The surface covered by this nanobody was a mostly helical patch, rich in alanine and glycine, with leucines among them and polar residues at its rim. It belongs to an antibiotic biosynthesis monooxygenase from Glycomyces, and the sequence used may be a single domain of that protein.

Target: MRSHRPHHNARAAPVQSSIGSGYGGAMIVVHAYVYAQTEHREAYRAGLQAMREATLAGDAGCLEYSVWADSDDPDKFVFVERWTDLASLKAHIDAPHHVGASAALEALRARPADIHVFEAEPIDL

Starting nanobody: QVQLQESGGGLVQAGGSLRLSCAASGSNSDFIIAGWYRQAPGKQREFVAISHDDKGPYAGSVKGRFTISRDNAKNTVYLQMNSLEPEDTAVYYCNVLIDDRFYWGQGTQVTVSA

Predicted starting complex, target first:
Amino acid sequence: MRSHRPHHNARAAPVQSSIGSGYGGAMIVVHAYVYAQTEHREAYRAGLQAMREATLAGDAGCLEYSVWADSDDPDKFVFVERWTDLASLKAHIDAPHHVGASAALEALRARPADIHVFEAEPIDL
Amino acid sequence: QVQLQESGGGLVQAGGSLRLSCAASGSNSDFIIAGWYRQAPGKQREFVAISHDDKGPYAGSVKGRFTISRDNAKNTVYLQMNSLEPEDTAVYYCNVLIDDRFYWGQGTQVTVSA
Repeated sequence: MRSHRPHHNARAAPVQSSIGSGYGGAMIVVHAYVYAQTEHREAYRAGLQAMREATLAGDAGCLEYSVWADSDDPDKFVFVERWTDLASLKAHIDAPHHVGASAALEALRARPADIHVFEAEPIDL
Repeated sequence: QVQLQESGGGLVQAGGSLRLSCAASGSNSDFIIAGWYRQAPGKQREFVAISHDDKGPYAGSVKGRFTISRDNAKNTVYLQMNSLEPEDTAVYYCNVLIDDRFYWGQGTQVTVSA
């Protein structure tokens, strides 16, 4: 029994049949929090939308790529992303459209992006 | 389908001026974002100026010396560069958001001699 706990580690067998990935690994989840300079928020929002459209049009392995605005802070947005694997995410980061748009978006950002990346498997509730 | 053409670069002595132009073809839309970036040899590309409604931001190193402007009738963004310094030597690129996509120009060389 491989366990850590304090004293137990029951490694749950992943339920992968509903994922559809077909690669025997977990999907990759990304939450990227980004912050516009207030005076440039509308241009920043338009740039985020352009990044989304280019990603959905051309980046293999993208399962979800959506942009959401925070309900309290109008300058705060989050990308919610799912990728079939880490290789697909790395290819996206290195894609010419991503590199090019990121330079413009960085100039309009109020603070560095706060990016969280997870391996995840869906589970039933 | 959108093409960008930068022009107006060249060799100039320190203290001189240049005006860069970036003209878009292949679209009837106005720019949503239009900006200038530069890359000196051996350095990363850096932000110079962005026009959203004709007002910055500008990089601190060019503020007060450079002015970004637009002519929407010509689908053109300009960078007026005054009081040029040798440290301004770089390839200058325009970048625009138009038709929901970002486009980059191929660059124009600016060389400022001491």

Every structure here was predicted and every binding outcome inferred from those predictions, with nothing measured. Numbering runs sequentially along each chain and follows no antibody scheme.

In the starting model, the binder's CDR3 set Phe102 against target Gly47, Ala50, Ala101, Ala104 and Leu105, and Leu97 against target Ala46. Ile33 of CDR1 and His52 of CDR2 met target Ala43. Also in CDR2, Ile50 and Pro57 covered target Leu108, with the proline reaching target His40. Framework residues Tyr37, Phe47 and Trp104 lay along the target helix from Gly100 to Ala107. Each variant was built on the best design so far, called the template, and compared with it.

In this binder, F102V sharply reduced predicted binding. The CDR3 phenylalanine had spanned the target from Gly47 and Ala50 to Ala101, Ala104 and Leu105, and with valine no reliable complex emerged. Such small target residues probably leave a hollow that a ring can fill and a short, branched side chain cannot.

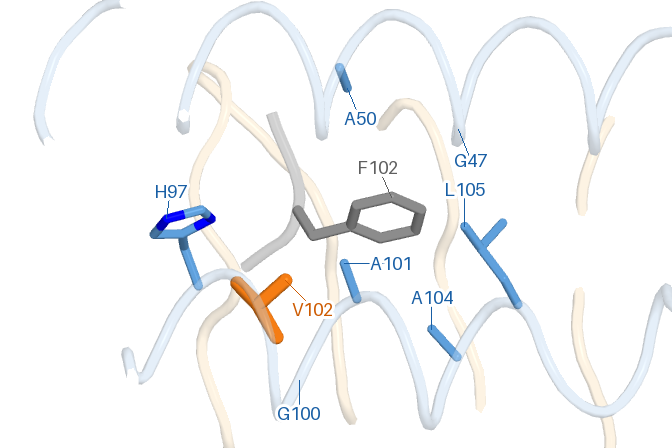
F102V is shown near target Gly47, Ala50, Ala101, Ala104 and Leu105, with the old side chain gray, the new one orange and target residues blue. In every panel, a dashed line is a polar contact in that particular model; the text goes by what most predictions agree on, which may be fewer bonds.

Checked in silico, I32H looked like a downgrade. This CDR1 position only grazed target Ala46, whether it held isoleucine or histidine, so the contacts did not explain the loss.

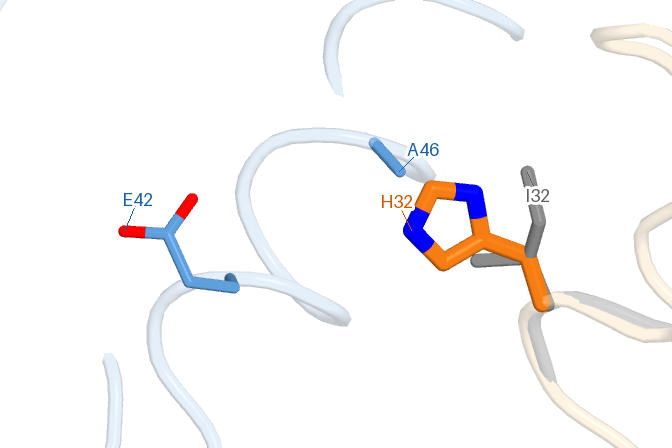
I32H is shown with target Glu42 and Ala46.

In the F102Y variant, predicted recognition of the target was far poorer than in the template. Tyrosine kept target Ala101 and Ala104 but lost Gly47, Ala50 and Leu105, while binder Leu97 picked up Ala50. The added hydroxyl was probably hard to accommodate in this nonpolar hollow.

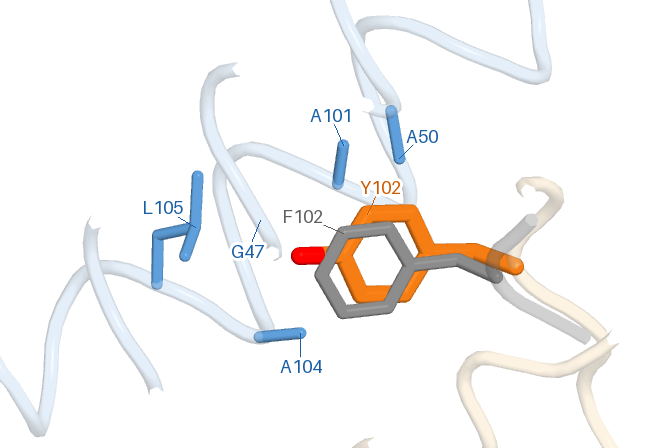
F102Y is shown with target Gly47, Ala50, Ala101, Ala104 and Leu105.

What I33Y did to modelled binding was reduce it greatly. Isoleucine in CDR1 had rested on target Ala43, whereas the tyrosine variant could not be placed with confidence. A large, rigid ring may not have fitted so close to the target helix.

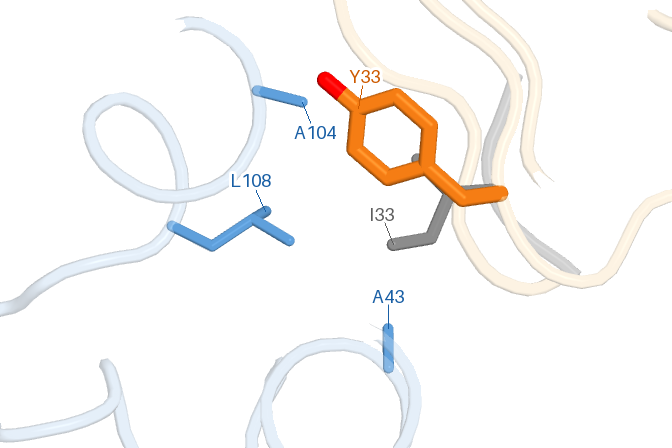
I33Y is laid onto the earlier design's pose, beside target Ala43, Ala104 and Leu108.

Relative to the template, L97I made the nanobody a much poorer predicted binder. The CDR3 leucine had sat against target Ala46, and its isomer gave no trustworthy binding mode. Since size and hydrophobicity hardly changed, branching next to the backbone was a plausible cause.

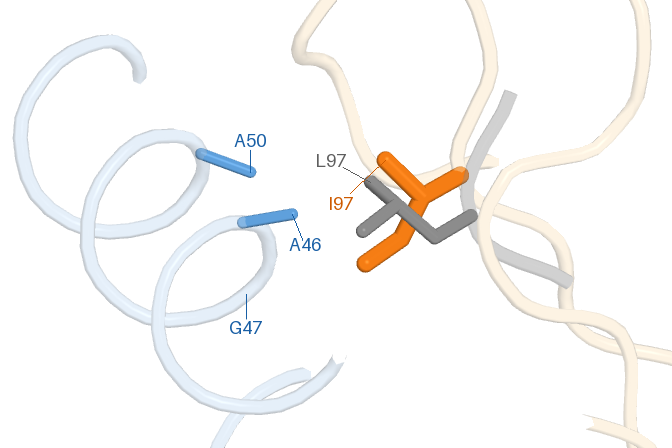
L97I is shown with target Ala46, Gly47 and Ala50.

In this binder, D100N boosted predicted binding, and the variant became the template. The CDR3 aspartate had only brushed target Ala50, whereas asparagine packed against it and hydrogen-bonded to target Glu53. Removing a negative charge near that glutamate probably helped. Elsewhere, binder Tyr37 traded packing on target Ala104 for a hydrogen bond to the Ala103 backbone, binder Ile50 reached Ala104, and binder Phe102 lost target Leu105.

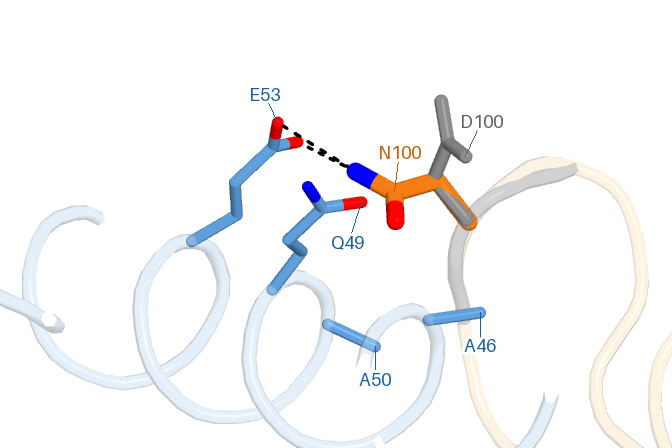
D100N is shown with target Ala46, Gln49, Ala50 and Glu53.

Checked computationally, I33M looked like an upgrade and was carried forward. Methionine kept the CDR1 contact with target Ala43 and extended to Leu108, suggesting that a flexible, nonpolar chain suited the space between them. Binder His52 also gained target Glu42, while binder Tyr37 lost its hydrogen bond to the target backbone.

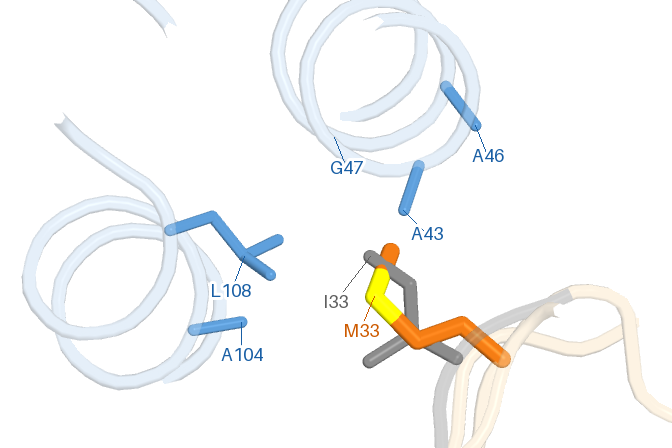
I33M is shown with target Ala43, Ala46, Gly47, Ala104 and Leu108.

In the L97W variant, computed recognition of the target was much poorer than in the template. Leucine had been lying against target Ala46 and Ala50, and tryptophan left the docking uncertain. Its indole was probably too bulky for a position so near the helix.

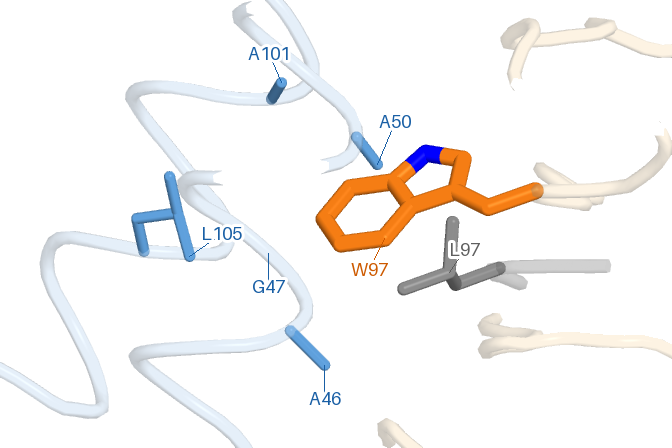
L97W is shown with target Ala46, Gly47, Ala50, Ala101 and Leu105.

The effect of L97K on predicted binding was a steep reduction. The nanobody adopted a different pose, with lysine against target Ala107 in place of leucine's contacts with Ala46 and Ala50. Those alanines offered no partner for a charge, which may have disfavored the original arrangement.

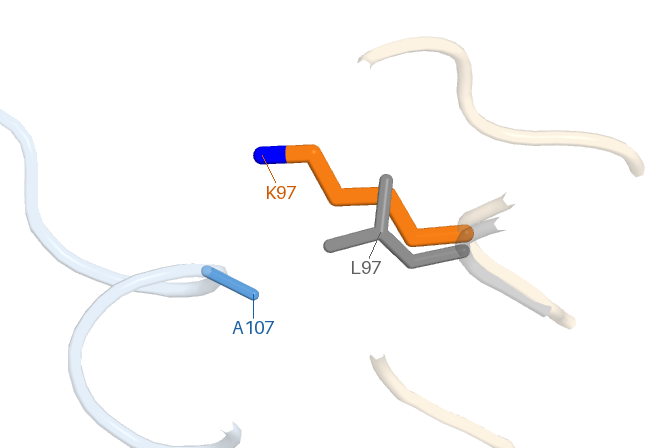
L97K is shown near target Ala107, with the old binder laid onto the new pose.

Relative to the template, H52R gave a far poorer binder in the model. The CDR2 histidine had packed against target Glu42 and Ala43. Arginine instead lay against target His40 and hydrogen-bonded to it and to the Glu39 backbone, while binder Tyr37 regained target Ala104. New bonds to a loop apparently did not make up for losing a compact ring against the helix.

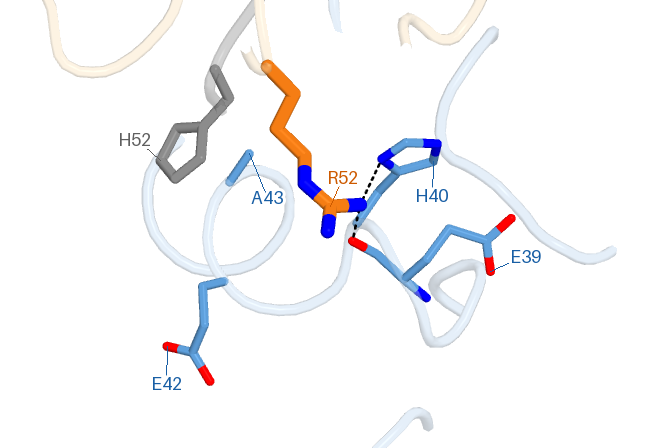
H52R is shown with target Glu39, His40, Glu42 and Ala43.

In this binder, N95T reduced expected binding. Asparagine at the base of CDR3 had skimmed target Gly100 and Ala104, and threonine skimmed only Ala104. Binder Tyr37 gained packing on Ala104 and a hydrogen bond to the target's Ala103 backbone, and binder Phe102 recovered target Leu105. However, binder Met33 lost target Ala43 and binder Ile50 lost Ala104. These mixed shifts gave no clear explanation.

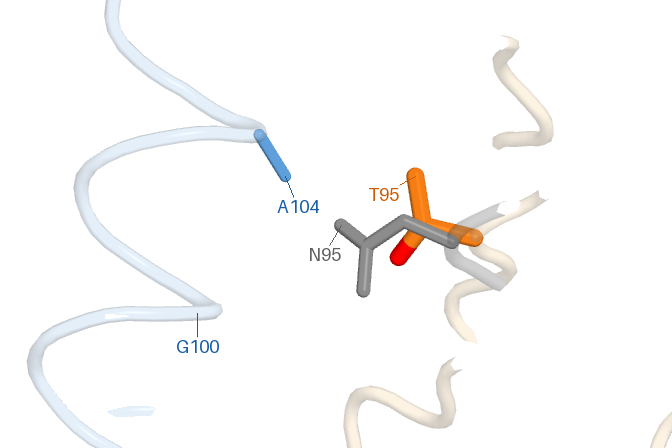
N95T is shown with target Gly100 and Ala104.

Checked in silico, P57L looked like an improvement, and it joined the template. Proline in CDR2 had touched target His40 and Leu108, while leucine touched His40 and Ala107. Binder His52 now packed against His40 and hydrogen-bonded to it. Binder Tyr37 shifted from target Ala103 to Ala104, and binder Met33 and Ile50 lost target Ala43 and Ala104, respectively. The benefit may have come from CDR2 settling more favorably around the target loop.

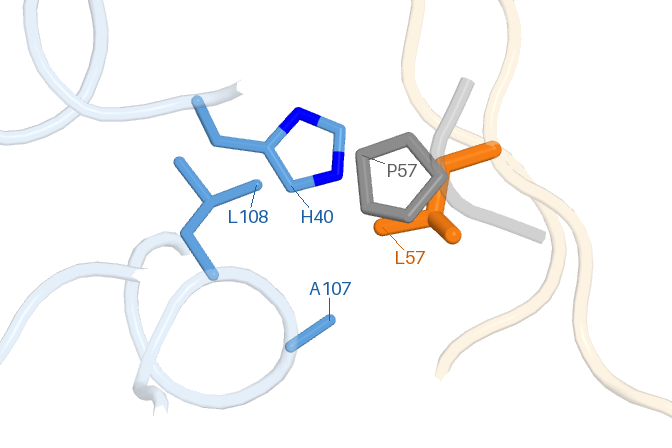
P57L is shown with target His40, Ala107 and Leu108.

In the M33N variant, modelled recognition was poorer than in the template. Asparagine gave up methionine's contact with target Leu108 to pack against Ala43 and hydrogen-bond to its backbone. Binder Ile50 also lost Leu108, binder His52 left target His40 for Glu42, and binder Phe47 picked up His40 and Leu108. A short polar group seemed a poor substitute for nonpolar reach.

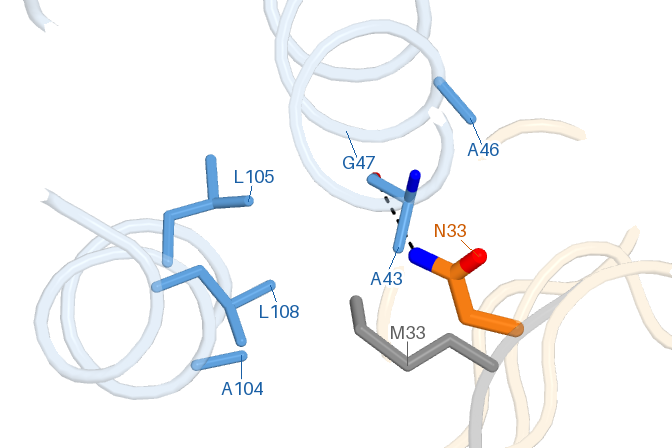
M33N is shown with target Ala43, Ala46, Gly47, Ala104, Leu105 and Leu108.

What F102Y did to predicted binding on the updated template was reduce it severely. This time tyrosine kept all of phenylalanine's packing partners and added a hydrogen bond to the backbone of target Gly47. The contacts alone did not account for the loss, though burying the hydroxyl may have cost more than that bond returned.

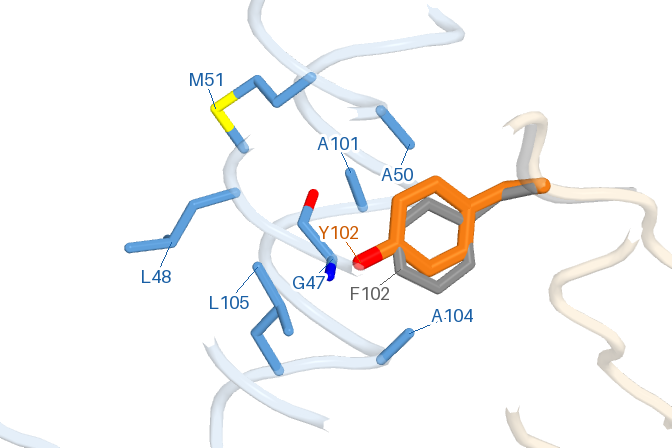
F102Y is shown with target Gly47, Leu48, Ala50, Met51, Ala101, Ala104 and Leu105.

Relative to the template, L97F made the nanobody a far weaker predicted binder. Leucine had rested on target Ala46, and phenylalanine yielded no dependable placement. Together with the isoleucine and tryptophan results, this suggested that the site needed leucine's shape as well as its hydrophobicity.

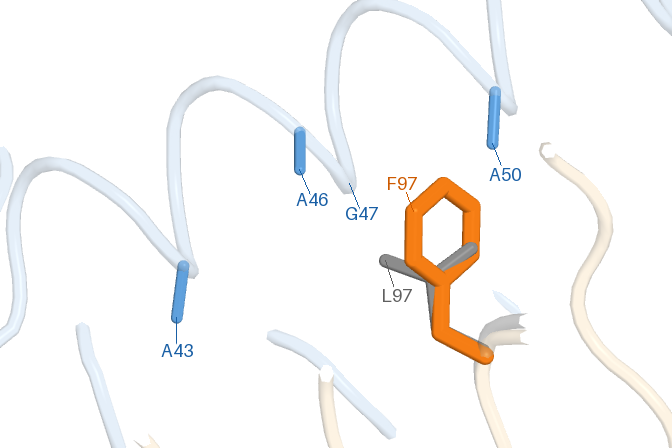
L97F is laid onto the earlier design's pose, beside target Ala43, Ala46, Gly47 and Ala50.

In this binder, N100G left predicted binding essentially unaltered, and the template kept asparagine. By then, Asn100 made only glancing contact with target Ala46, Gln49, Ala50 and Glu53. Glycine just grazed Ala50, and binder Tyr37 gained target Ala103. The tie suggested that the earlier gain at this position owed more to removing aspartate than to a particular hydrogen bond.

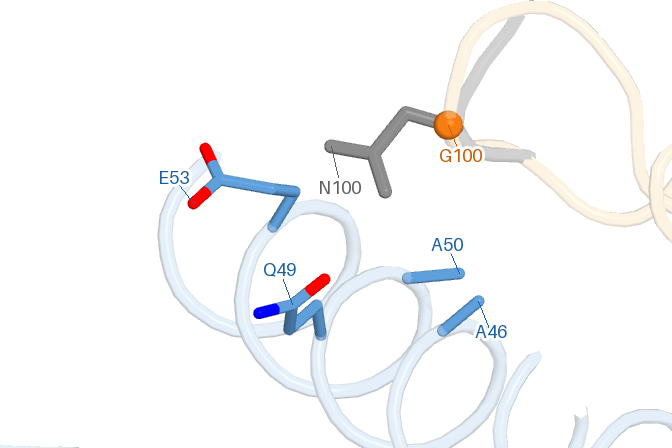
N100G is shown with target Ala46, Gln49, Ala50 and Glu53.

The best design overall was I33M/P57L/D100N, which had a confidently modelled interface and was predicted to bind far better than the starting nanobody.

Final sequence: QVQLQESGGGLVQAGGSLRLSCAASGSNSDFIMAGWYRQAPGKQREFVAISHDDKGLYAGSVKGRFTISRDNAKNTVYLQMNSLEPEDTAVYYCNVLIDNRFYWGQGTQVTVSA

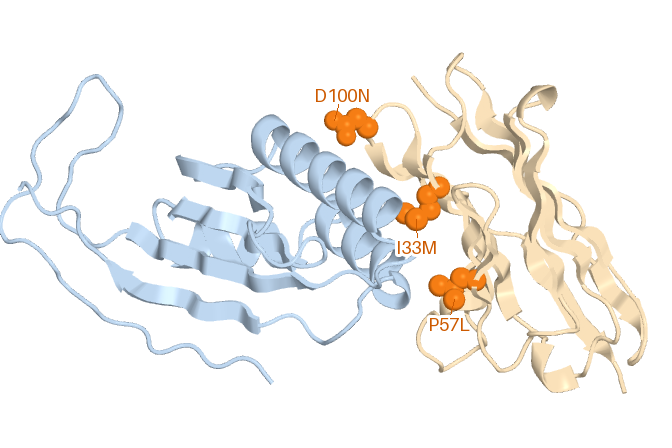
The whole final complex is shown with the target pale blue, the binder pale orange and the side chains that differ from the start as orange spheres.

Against this target, the predictions favored closely fitted nonpolar side chains on the alanine-rich helices. The core was binder Phe102, bridging target Gly47 and Ala50 to Ala101, Ala104 and Leu105, together with binder Leu97 on target Ala46. Every replacement tried at either position fared far worse, even the conservative ones. Around that core, the models preferred a flexible, nonpolar methionine at binder position 33 to reach target Leu108, leucine at 57 against target His40 and Ala107, histidine at 52 beside target His40 and Ala43, and an uncharged residue at 100 near target Glu53. Binder Tyr37, Phe47, Ile50 and Trp104 completed the interface but were never varied.

The predictions argued against a hydroxyl or a short side chain at binder position 102, and against extra bulk, beta-branching or charge at 97. They also disfavored tyrosine or asparagine at 33, arginine at 52, aspartate at 100 and, for unclear reasons, histidine at 32 and threonine at 95. On this surface, an added hydrogen bond was no dependable sign of better predicted binding.